Designing a minibinder against an HxlR family regulator

The target is an HxlR family transcriptional regulator from Actinomycetes: MSDYDVFLADCPARTTLEVVGHTWSVVVVVALGNGPLRYGELLDRIGGISNKMLTQTLARLRGNGLLTSADGWHELTGLGRSLLAPVRALAAWAEEHTGELLDARREGQDAQAVGSRGRAGAG

The starting binder has 75 residues in three helices: SGALLALTRLTYILFAEIVRQELGEESEKRFEKRAAALFEKYGDKALTDDEFVRFFGELAGLFEEAFEEWEAENN

Predicted complex (target, then binder):
């Protein structure tokens, strides 16, 4: 049982709340990449985010030392800014392998509604 | 740039798999339908940083909605 607990703690399927939180954290970090922004600017720029989620995400990033807030402005710390390079590296990996990812998904799950606009092109 | 769109597509793939695993095939189909409309809106062109933040956020919002809907239907 404990061996499986350690594995599940490292597995991305463990909790959906962690995935959602990391996703919003990444979006906020990228949005702040060009300098500090006010709360309203973040809310306006980030599609789909609620006030509750933006507030929680800012608090989490602040509590982990990834951003600071002062006088209504939110800004990445040096540690927070260091996350931009890993995000860009993952994006580059995705760009290199998008065709393979889409092909594998189509073959394994028969899902073609979104990323499979190449249904005609894949033939 | 094309890398940001590709990252968004990768994230969609991972989200859809998580929705299927955690919430089931019906939830996955609804998520995929909504995500399809979103990808249609932004097309195949490279994303500016502002477009990425908006598009990627909207995708994350759809993912969050899928879990909220499932909980409302099952709790």
């Amino acid at each position: 049982m404990s061996d499986y607990d350690v594995f599940l703690a490292d597995c991305p399927a463990r909790t959906t709340l962690e995935v959602v939180g990391h996703t919003w954290s990444v979006v906020v970090v990228v949005a702040l990449g060009n300098g500090p922004l006010r709360y309203g600017e973040l809310l306006d720029r980030i599609g789909g985010i609620s006030n509750k989620m933006l507030t929680q995400t800012l608090a989490r990033l602040r509590g982990n030392g990834l951003l600071t807030s002062a006088d209504g402005w939110h800004e990445l710390t040096g540690l927070g800014r260091s996350l931009l390079a890993p995000v860009r590296a993952l994006a580059a990996w995705a760009e290199e392998h998008t065709g393979e990812l889409l092909d594998a998904r189509r073959e394994g799950q028969d899902a073609q509604a979104v990323g499979s606009r190449g249904r005609a092109g894949a033939g | 740039s094309g890398a940001l769109l590709a990252l968004t597509r990768l994230t969609y793939i991972l989200f859809a798999e998580i929705v299927r695993q955690e919430l089931g095939e019906e939830s996955e189909k609804r998520f995929e339908k909504r995500a399809a409309a979103l990808f249609e809106k932004y097309g195949d062109k490279a994303l500016t940083d502002d477009e990425f933040v908006r598009f990627f956020g909207e995708l994350a919002g759809l993912f969050e909605e899928a879990f909220e809907e499932w909980e409302a239907e099952n709790n």

Binder helix 1 lies against a largely nonpolar stretch of the target, from Leu90 to Leu101. Helix 2 reaches target Arg105, while helix 3 covers target Trp24, Val27 and Val30 and meets the backbone at target Asp44 and Gly47. All structures and outcomes here are computed, with no experiment behind them. Each step applies several substitutions to the working design, the best binder so far, so no single change can take sole credit or blame.

1. Problem: How does Leu10Phe + Ile13Gln + Glu28Trp + Glu40Asp alter recognition of the target? Binder Leu10 rests on target Leu90, Trp93, Ala94 and Leu101, the last shared with binder Ile13. Solution: Predicted recognition worsens. Phe10 loses target Leu90, Gln13 leaves target Leu101, and binder Glu32 loses its salt bridge to target Arg105. This greasy patch may prefer aliphatic side chains to a rigid ring or polar amide.

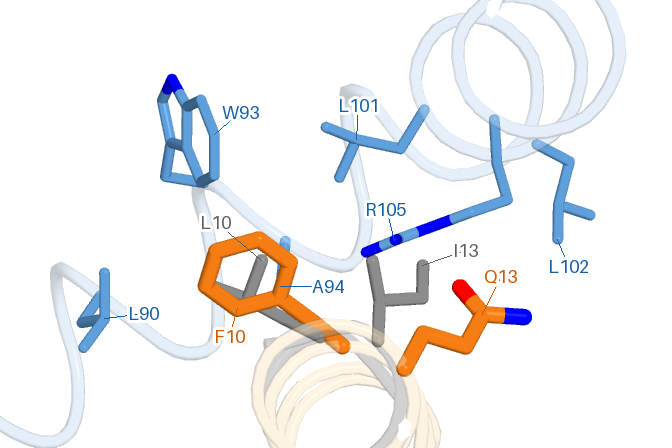
Leu10Phe and Ile13Gln near target Leu90, Trp93 and Leu101, with old side chains gray, new ones orange and target residues blue. Each close-up shows one of several predicted models, with close polar atoms joined by dashes; the text follows the consensus of the predictions, so the two can differ.

2. Problem: Is Arg9Lys + Phe56His + Ala60Ile an improvement? Binder Phe56 touches target Thr23 and Val27, and binder Ala60 touches target Trp24. Solution: Yes, a predicted improvement, and all three substitutions carry forward. His56 keeps target Val27, while Ile60 spans target Thr23 and Trp24. The branched side chain plausibly fills space beside the indole ring that alanine leaves open.

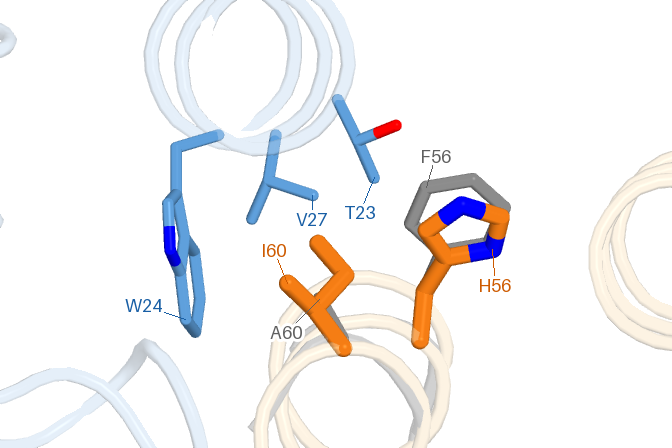
Ala60Ile and Phe56His beside target Thr23, Trp24 and Val27.

3. Problem: Could Leu10Met + Ala16Glu + Val53Trp cost the binder some grip? Binder Leu10 meets target Trp93, and binder Val53 nestles among target Val27, Val30, Ala31 and Arg45. Solution: Yes, the predicted grip loosens sharply. No reliable bound arrangement emerges, so the new contacts are unknown. Tryptophan may simply be too large for the valine's niche.

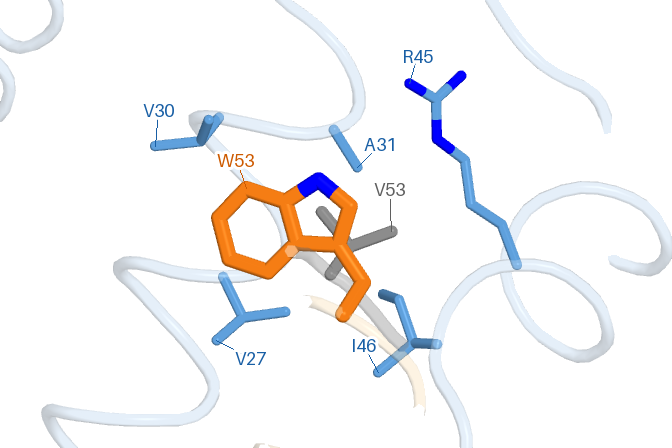
Val53Trp among target Val27, Val30, Ala31 and Arg45.

4. Problem: Is Arg20Pro + Glu22Lys + Glu64Ala predicted to bind more strongly? Binder Arg20 hydrogen-bonds to target Gln112, and binder Glu64 to target Trp24. Solution: No, predicted binding is far weaker. Both bonds vanish, and target Arg105 loses salt bridges from binder Glu28 and Glu32 while gaining binder Glu17. Proline, which lacks a backbone hydrogen donor, may also disturb helix 1.

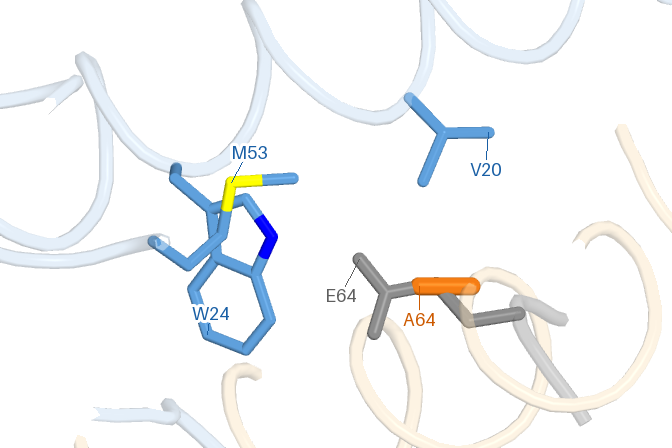
Glu64Ala near target Val20, Trp24 and Met53.

5. Problem: Suppose you are deciding whether to order Ala3Ile + Lys9Ala + Glu58Gln. Binder Ala3 sits against target Ala91 and Glu95, and binder Glu58 pairs its backbone with target Gly47. Is binding better or worse? Solution: Worse; predicted binding drops steeply, and the binder cannot be placed with confidence. Crowding at binder position 3 is one possible cause.

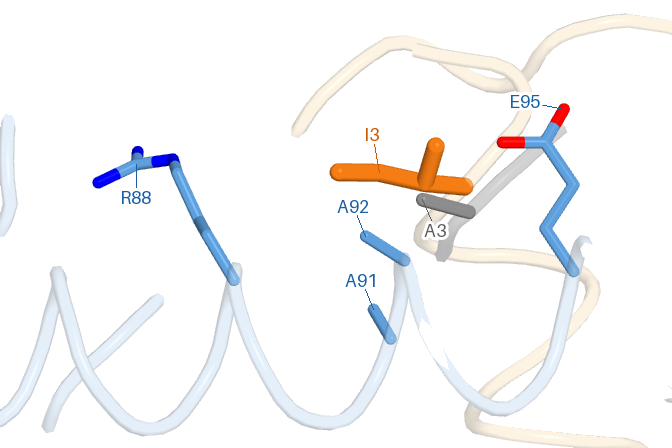
Ala3Ile beside target Ala91, Ala92 and Glu95.

6. Problem: How does Ala3Glu + Ile60Met + Trp70Tyr alter recognition? Binder Ala3 faces target Glu95, binder Ile60 covers target Thr23 and Trp24, and binder Trp70 makes no lasting contact. Solution: Modelled recognition worsens. Met60 keeps the same partners, while Glu3 adds target Ala92 but brings negative charge close to target Glu95. Repulsion may outweigh the extra packing.

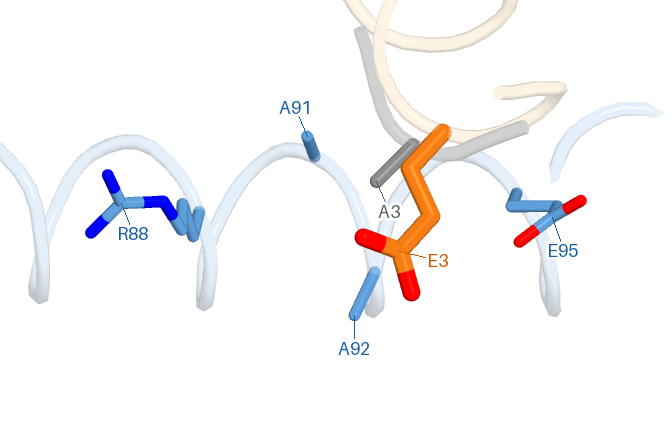
Ala3Glu near target Ala91, Ala92 and Glu95.

7. Problem: Does Ala3Thr + Glu22Leu + Phe67Ile improve on the working design? Binder Ala3 meets target Ala91 and Glu95, Glu22 grazes target Pro12, and Phe67 rests on target Thr16. Solution: No, it is a predicted setback. Thr3 adds target Ala92, Leu22 settles on target Pro12, and Ile67 adds target Ala13 and Leu17. However, binder Gly2 loses its backbone hydrogen bond to target Glu95, suggesting that a larger neighbor shifts the helix tip.

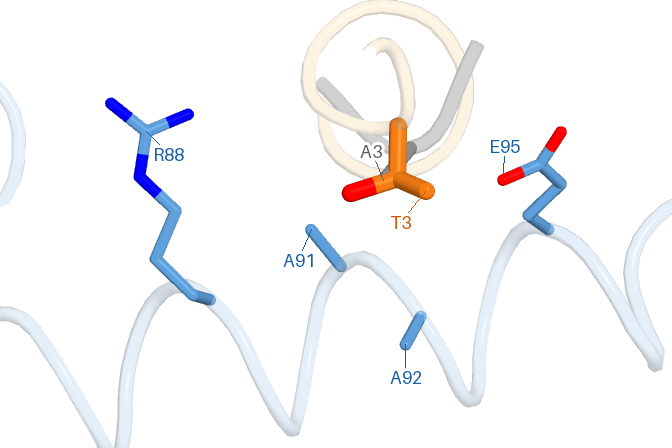
Ala3Thr against target Ala91, Ala92 and Glu95.

8. Problem: Could Ala6Ser + Phe15Thr + Glu22His cost some grip? Binder Ala6 touches target Ala94 and Glu95, and binder Phe15 leans on target Thr23. Solution: Yes, the computed grip loosens. Ser6 keeps its neighbors, but Thr15 no longer reaches the target. Losing the ring's nonpolar surface is a plausible cost.

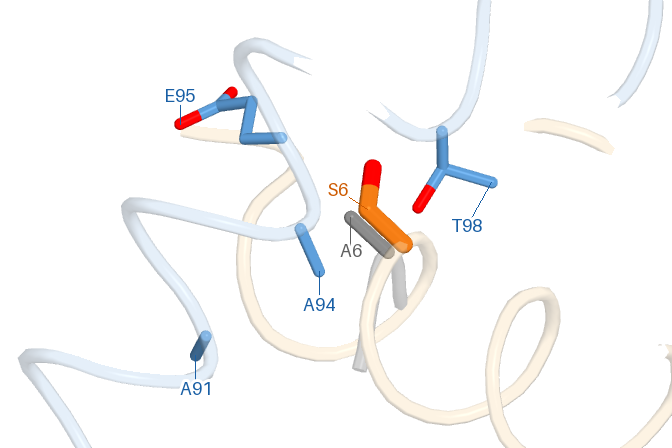
Ala6Ser beside target Ala94, Glu95 and Thr98.

9. Problem: Is Leu14Met + Val19Ile + Arg54Lys + Glu65Lys predicted to bind more strongly? Of these binder residues, only Arg54 has a steady contact, a hydrogen bond to the backbone of target Asp44. Solution: Yes, predicted binding is stronger, and all four join the working design. Lys54 keeps that bond and also lies against target Arg45. Its slimmer tip may fit better, though the other substitutions could help indirectly.

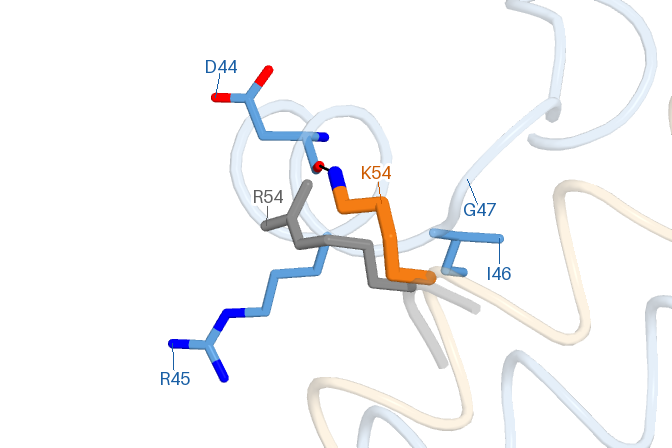
Arg54Lys beside target Asp44 and Arg45.

10. Problem: You are considering Tyr12Leu + Glu28Gln + Glu32Tyr. Binder Tyr12 touches target Gly121, and both glutamates form salt bridges with target Arg105. Is binding better or worse? Solution: Worse; expected binding drops. Leu12 loses contact, Gln28 only brushes target Arg105, and Tyr32 hydrogen-bonds to that arginine and rests against it. Neutral partners may not make up for both charge pairs.

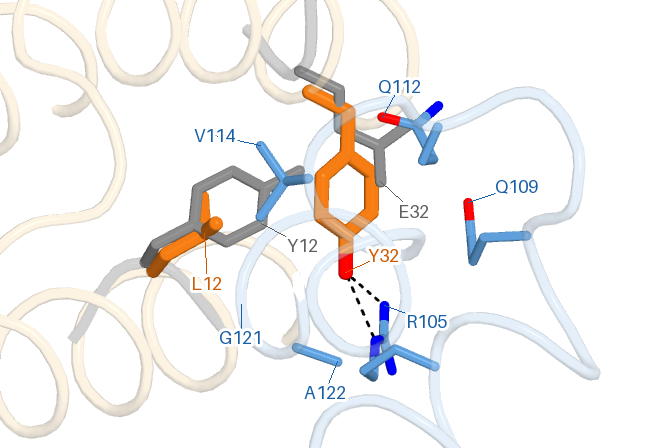
Glu32Tyr and Tyr12Leu near target Arg105, Gln109 and Gly121.

11. Problem: How does Ala3Ile + Tyr12Leu + Lys54Tyr + Ile60Tyr alter recognition? The original residues touch target Ala91, Gly121, Asp44 and Trp24, respectively. Solution: Predicted recognition worsens greatly, leaving no trustworthy complex to inspect. Added bulk at binder positions 3, 54 and 60 could obstruct both main helices at once.

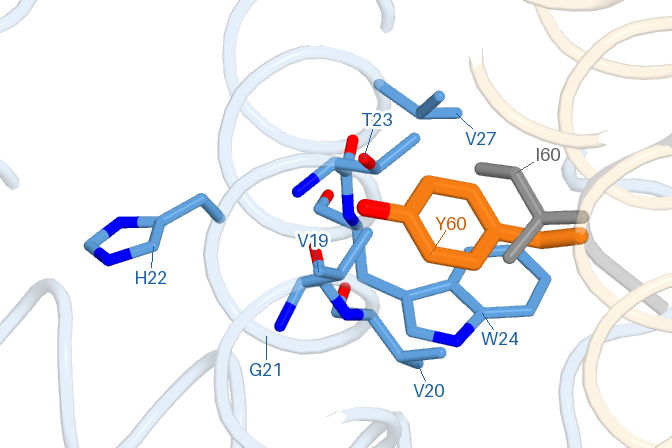
Ile60Tyr, overlaid on the earlier design's pose, near target Thr23, Trp24 and Val27.

12. Problem: Is Glu28Tyr + Asp50Gln + Glu58Tyr an improvement? Binder Glu28 and Asp50 pair with target Arg105 and Arg45, respectively, and binder Glu58 bonds to target Gly47. Solution: No, it is predicted to be on par, so the working design stays. Tyr28 hydrogen-bonds to target Arg105 and Gln109, and Gln50 rests on target Arg45. Tyr58 keeps the backbone bond, which needs no particular side chain, and adds target Gly48. These contacts perhaps offset the lost salt bridges.

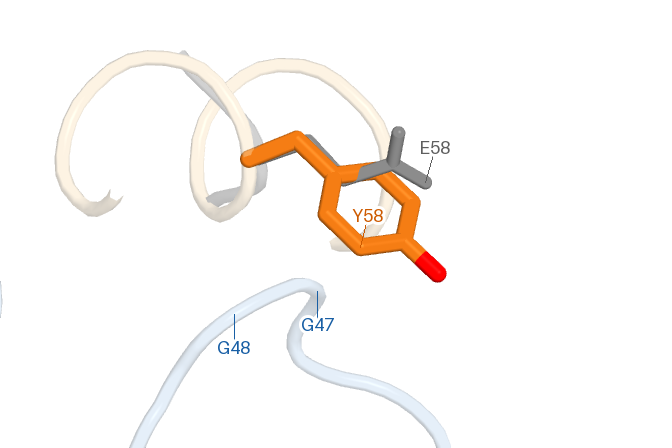
Glu58Tyr beside target Gly47 and Gly48.

13. Problem: Could Arg20Thr + Gly61Tyr + Glu64Ile cost some grip? Binder Arg20 and Glu64 hydrogen-bond to target Gln112 and Trp24, and binder Gly61 skims target Trp24 and Gly48. Solution: Yes, the modelled grip loosens severely. Tyr61 meets target Gly48 and Ile64 still covers target Val20 and Trp24, but both hydrogen bonds disappear, as does the salt bridge from binder Asp49 to target Arg88. Nonpolar contact seems a poor replacement for those bonds.

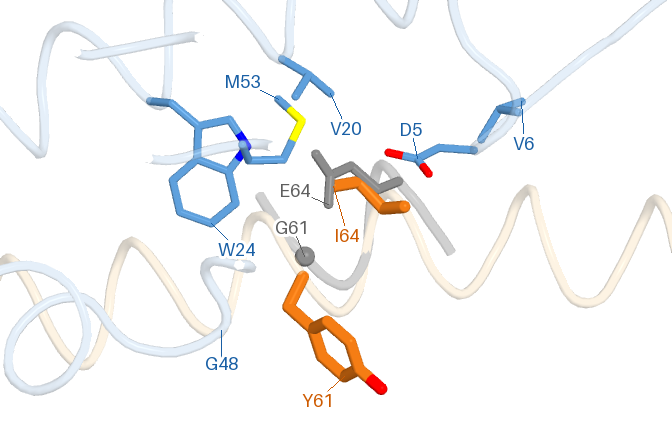
Glu64Ile and Gly61Tyr near target Val20, Trp24 and Gly48.

14. Problem: Is Lys9Arg + Lys54Arg + Ile60Ala predicted to bind more strongly? Binder Lys9 touches target Thr98, Lys54 lies along target Arg45, and Ile60 covers target Thr23 and Trp24. Solution: No, predicted binding is weaker. The two arginines lose that packing, while Ala60 keeps its partners with a smaller side chain. Restoring these starting residues probably leaves a less snug fit.

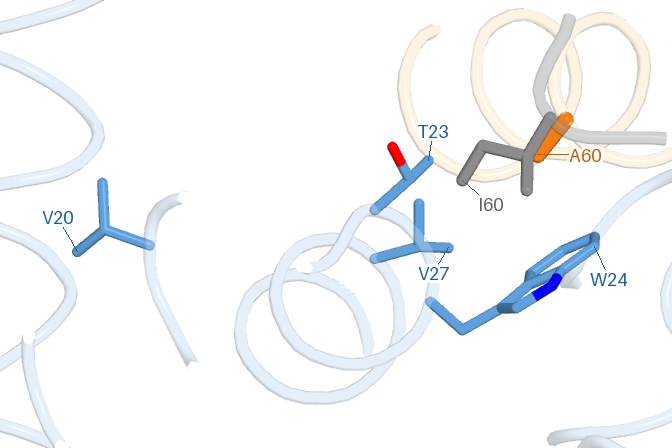
Ile60Ala near target Val20, Thr23, Trp24 and Val27.

15. Problem: You are weighing an order for Ile18Glu + Glu40Lys + Phe55Met. Binder Ile18 touches target Val19, and the other two have no lasting contact. Is binding better or worse? Solution: Better; predicted binding improves, and all three carry forward. None of the new side chains steadily touches the target. Binder Val53 gains target Ile46, but packing on target Thr16 and Val20 is lost, so the contacts do not explain the gain.

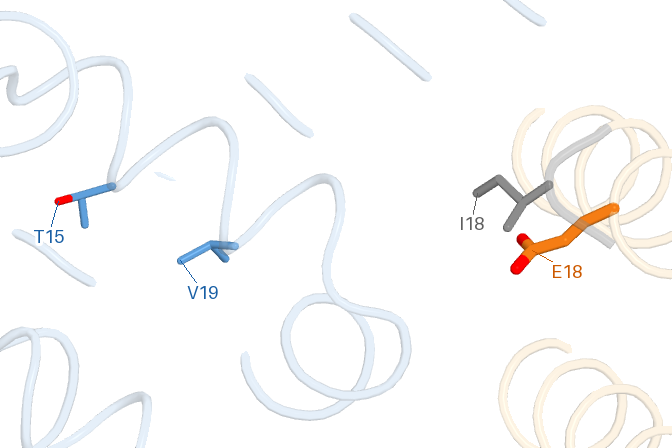
Ile18Glu near target Thr15 and Val19.

16. Problem: How does Gly2Arg + Leu7Trp + Ile13Met + Phe15Arg alter recognition? In order, the original residues meet target Glu95, Leu90, Leu101 and Thr23. Solution: Computed recognition is far worse. Arg2 loses the backbone bond to target Glu95, and Trp7 reaches out to target Val26. Met13 trades target Leu101 for Arg105, while Arg15 leaves target Thr23 to bond with the backbone of target Gly21. Together they may unseat helix 1.

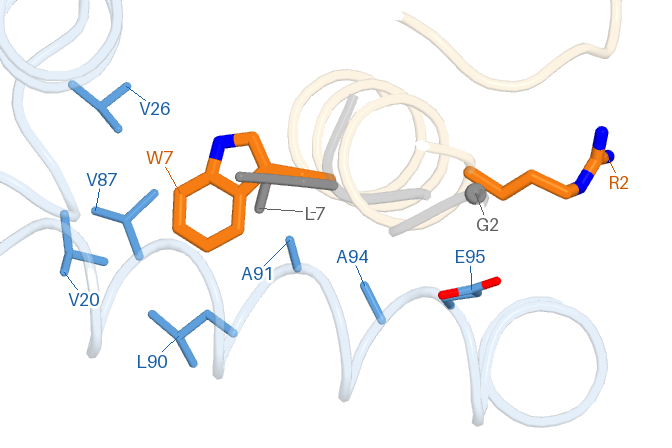
Leu7Trp and Gly2Arg near target Val26, Leu90, Ala91 and Glu95.

17. Problem: Is Lys9Ala + Lys40Glu + Ile60Ala an improvement? Binder Lys9 rests on target Thr98 and binder Ile60 on target Thr23 and Trp24, while Lys40 has no steady target partner. Solution: No, the prediction is a step backward. Ala9 loses its contact and Ala60 retains its neighbors. Less buried surface is a likely reason, but as in steps 2 and 14, positions 9 and 60 change together and cannot be separated.

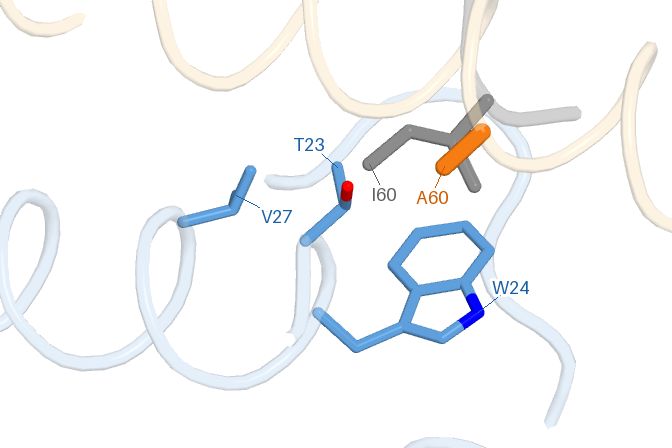
Ile60Ala beside target Thr23, Trp24 and Val27.

18. Problem: Could Phe15Thr + Ala16Gln + Gly61Thr cost some grip? Binder Phe15 leans on target Thr23, Ala16 grazes target Arg105, and Gly61 skims target Trp24 and Gly48. Solution: Yes, the predicted grip loosens. Gln16 hydrogen-bonds to target Arg105 and Thr61 to the backbone of target Gly48, yet Thr15 again loses contact. The new bonds may not repay the missing aromatic packing.

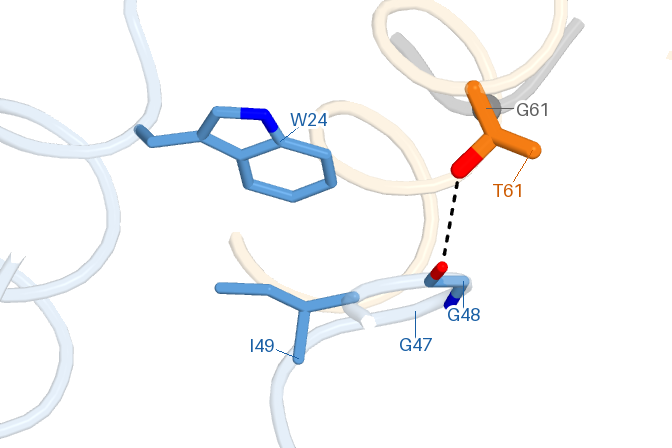
Gly61Thr near target Trp24, Gly47 and Gly48.

19. Problem: Is Ala3Val + Glu17Tyr + Gly57Ser predicted to bind more strongly? Binder Ala3 meets target Ala91 and Glu95, Glu17 forms a salt bridge with target Arg105, and Gly57 lightly contacts target Trp24, Val27 and the Ile46 to Gly48 loop. Solution: No, predicted binding is far weaker, and no dependable placement emerges. Enlarging two small residues while removing a charge pair may be responsible.

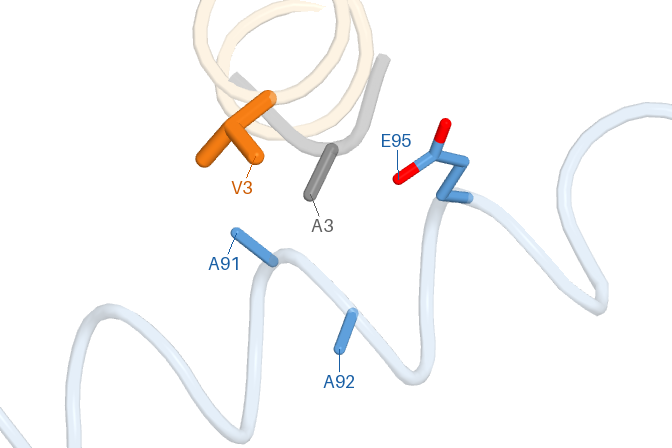
Ala3Val beside target Ala91, Ala92 and Glu95.

The best design combines steps 2, 9 and 15, has a confidently modelled interface, and is predicted to bind far better than the start: SGALLALTKLTYIMFAEEIRQELGEESEKRFEKRAAALFKKYGDKALTDDEFVKMHGELIGLFEKAFEEWEAENN

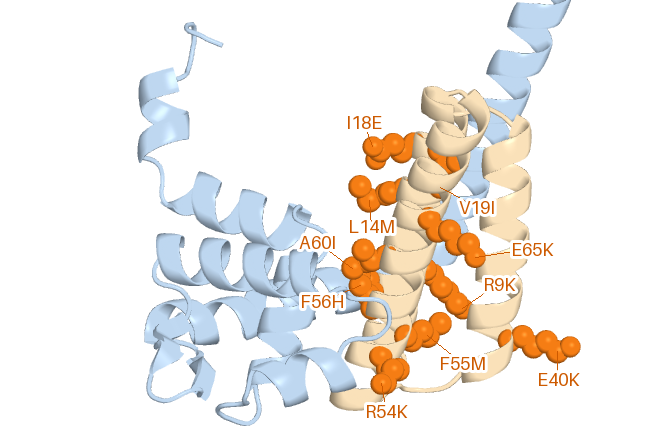
The final complex, with the target pale blue, the binder pale orange and side chains that differ from the start as orange spheres.

On binder helix 1, the predictions favor small Gly2, Ala3 and Ala6 against target Ala91 to Glu95, then aliphatic Leu7, Leu10 and Ile13 along target Leu90 to Leu102. They also favor binder Lys9 by target Thr98, aromatic Phe15 on target Thr23, and some acidic partners for target Arg105. On helix 3, they favor compact Val53 by target Val30, Lys54 along target Asp44 and Arg45, a backbone bond from position 58 to target Gly47, and His56, Ile60 and hydrogen-bonding Glu64 around target Val27 and Trp24.

With the caution that these lessons come from grouped substitutions, the predictions argue against enlarging binder Ala3, putting large rings at positions 53 or 60, or removing the hydrogen bonds of Arg20 and Glu64 together. Extra contacts alone are no guarantee of better predicted binding.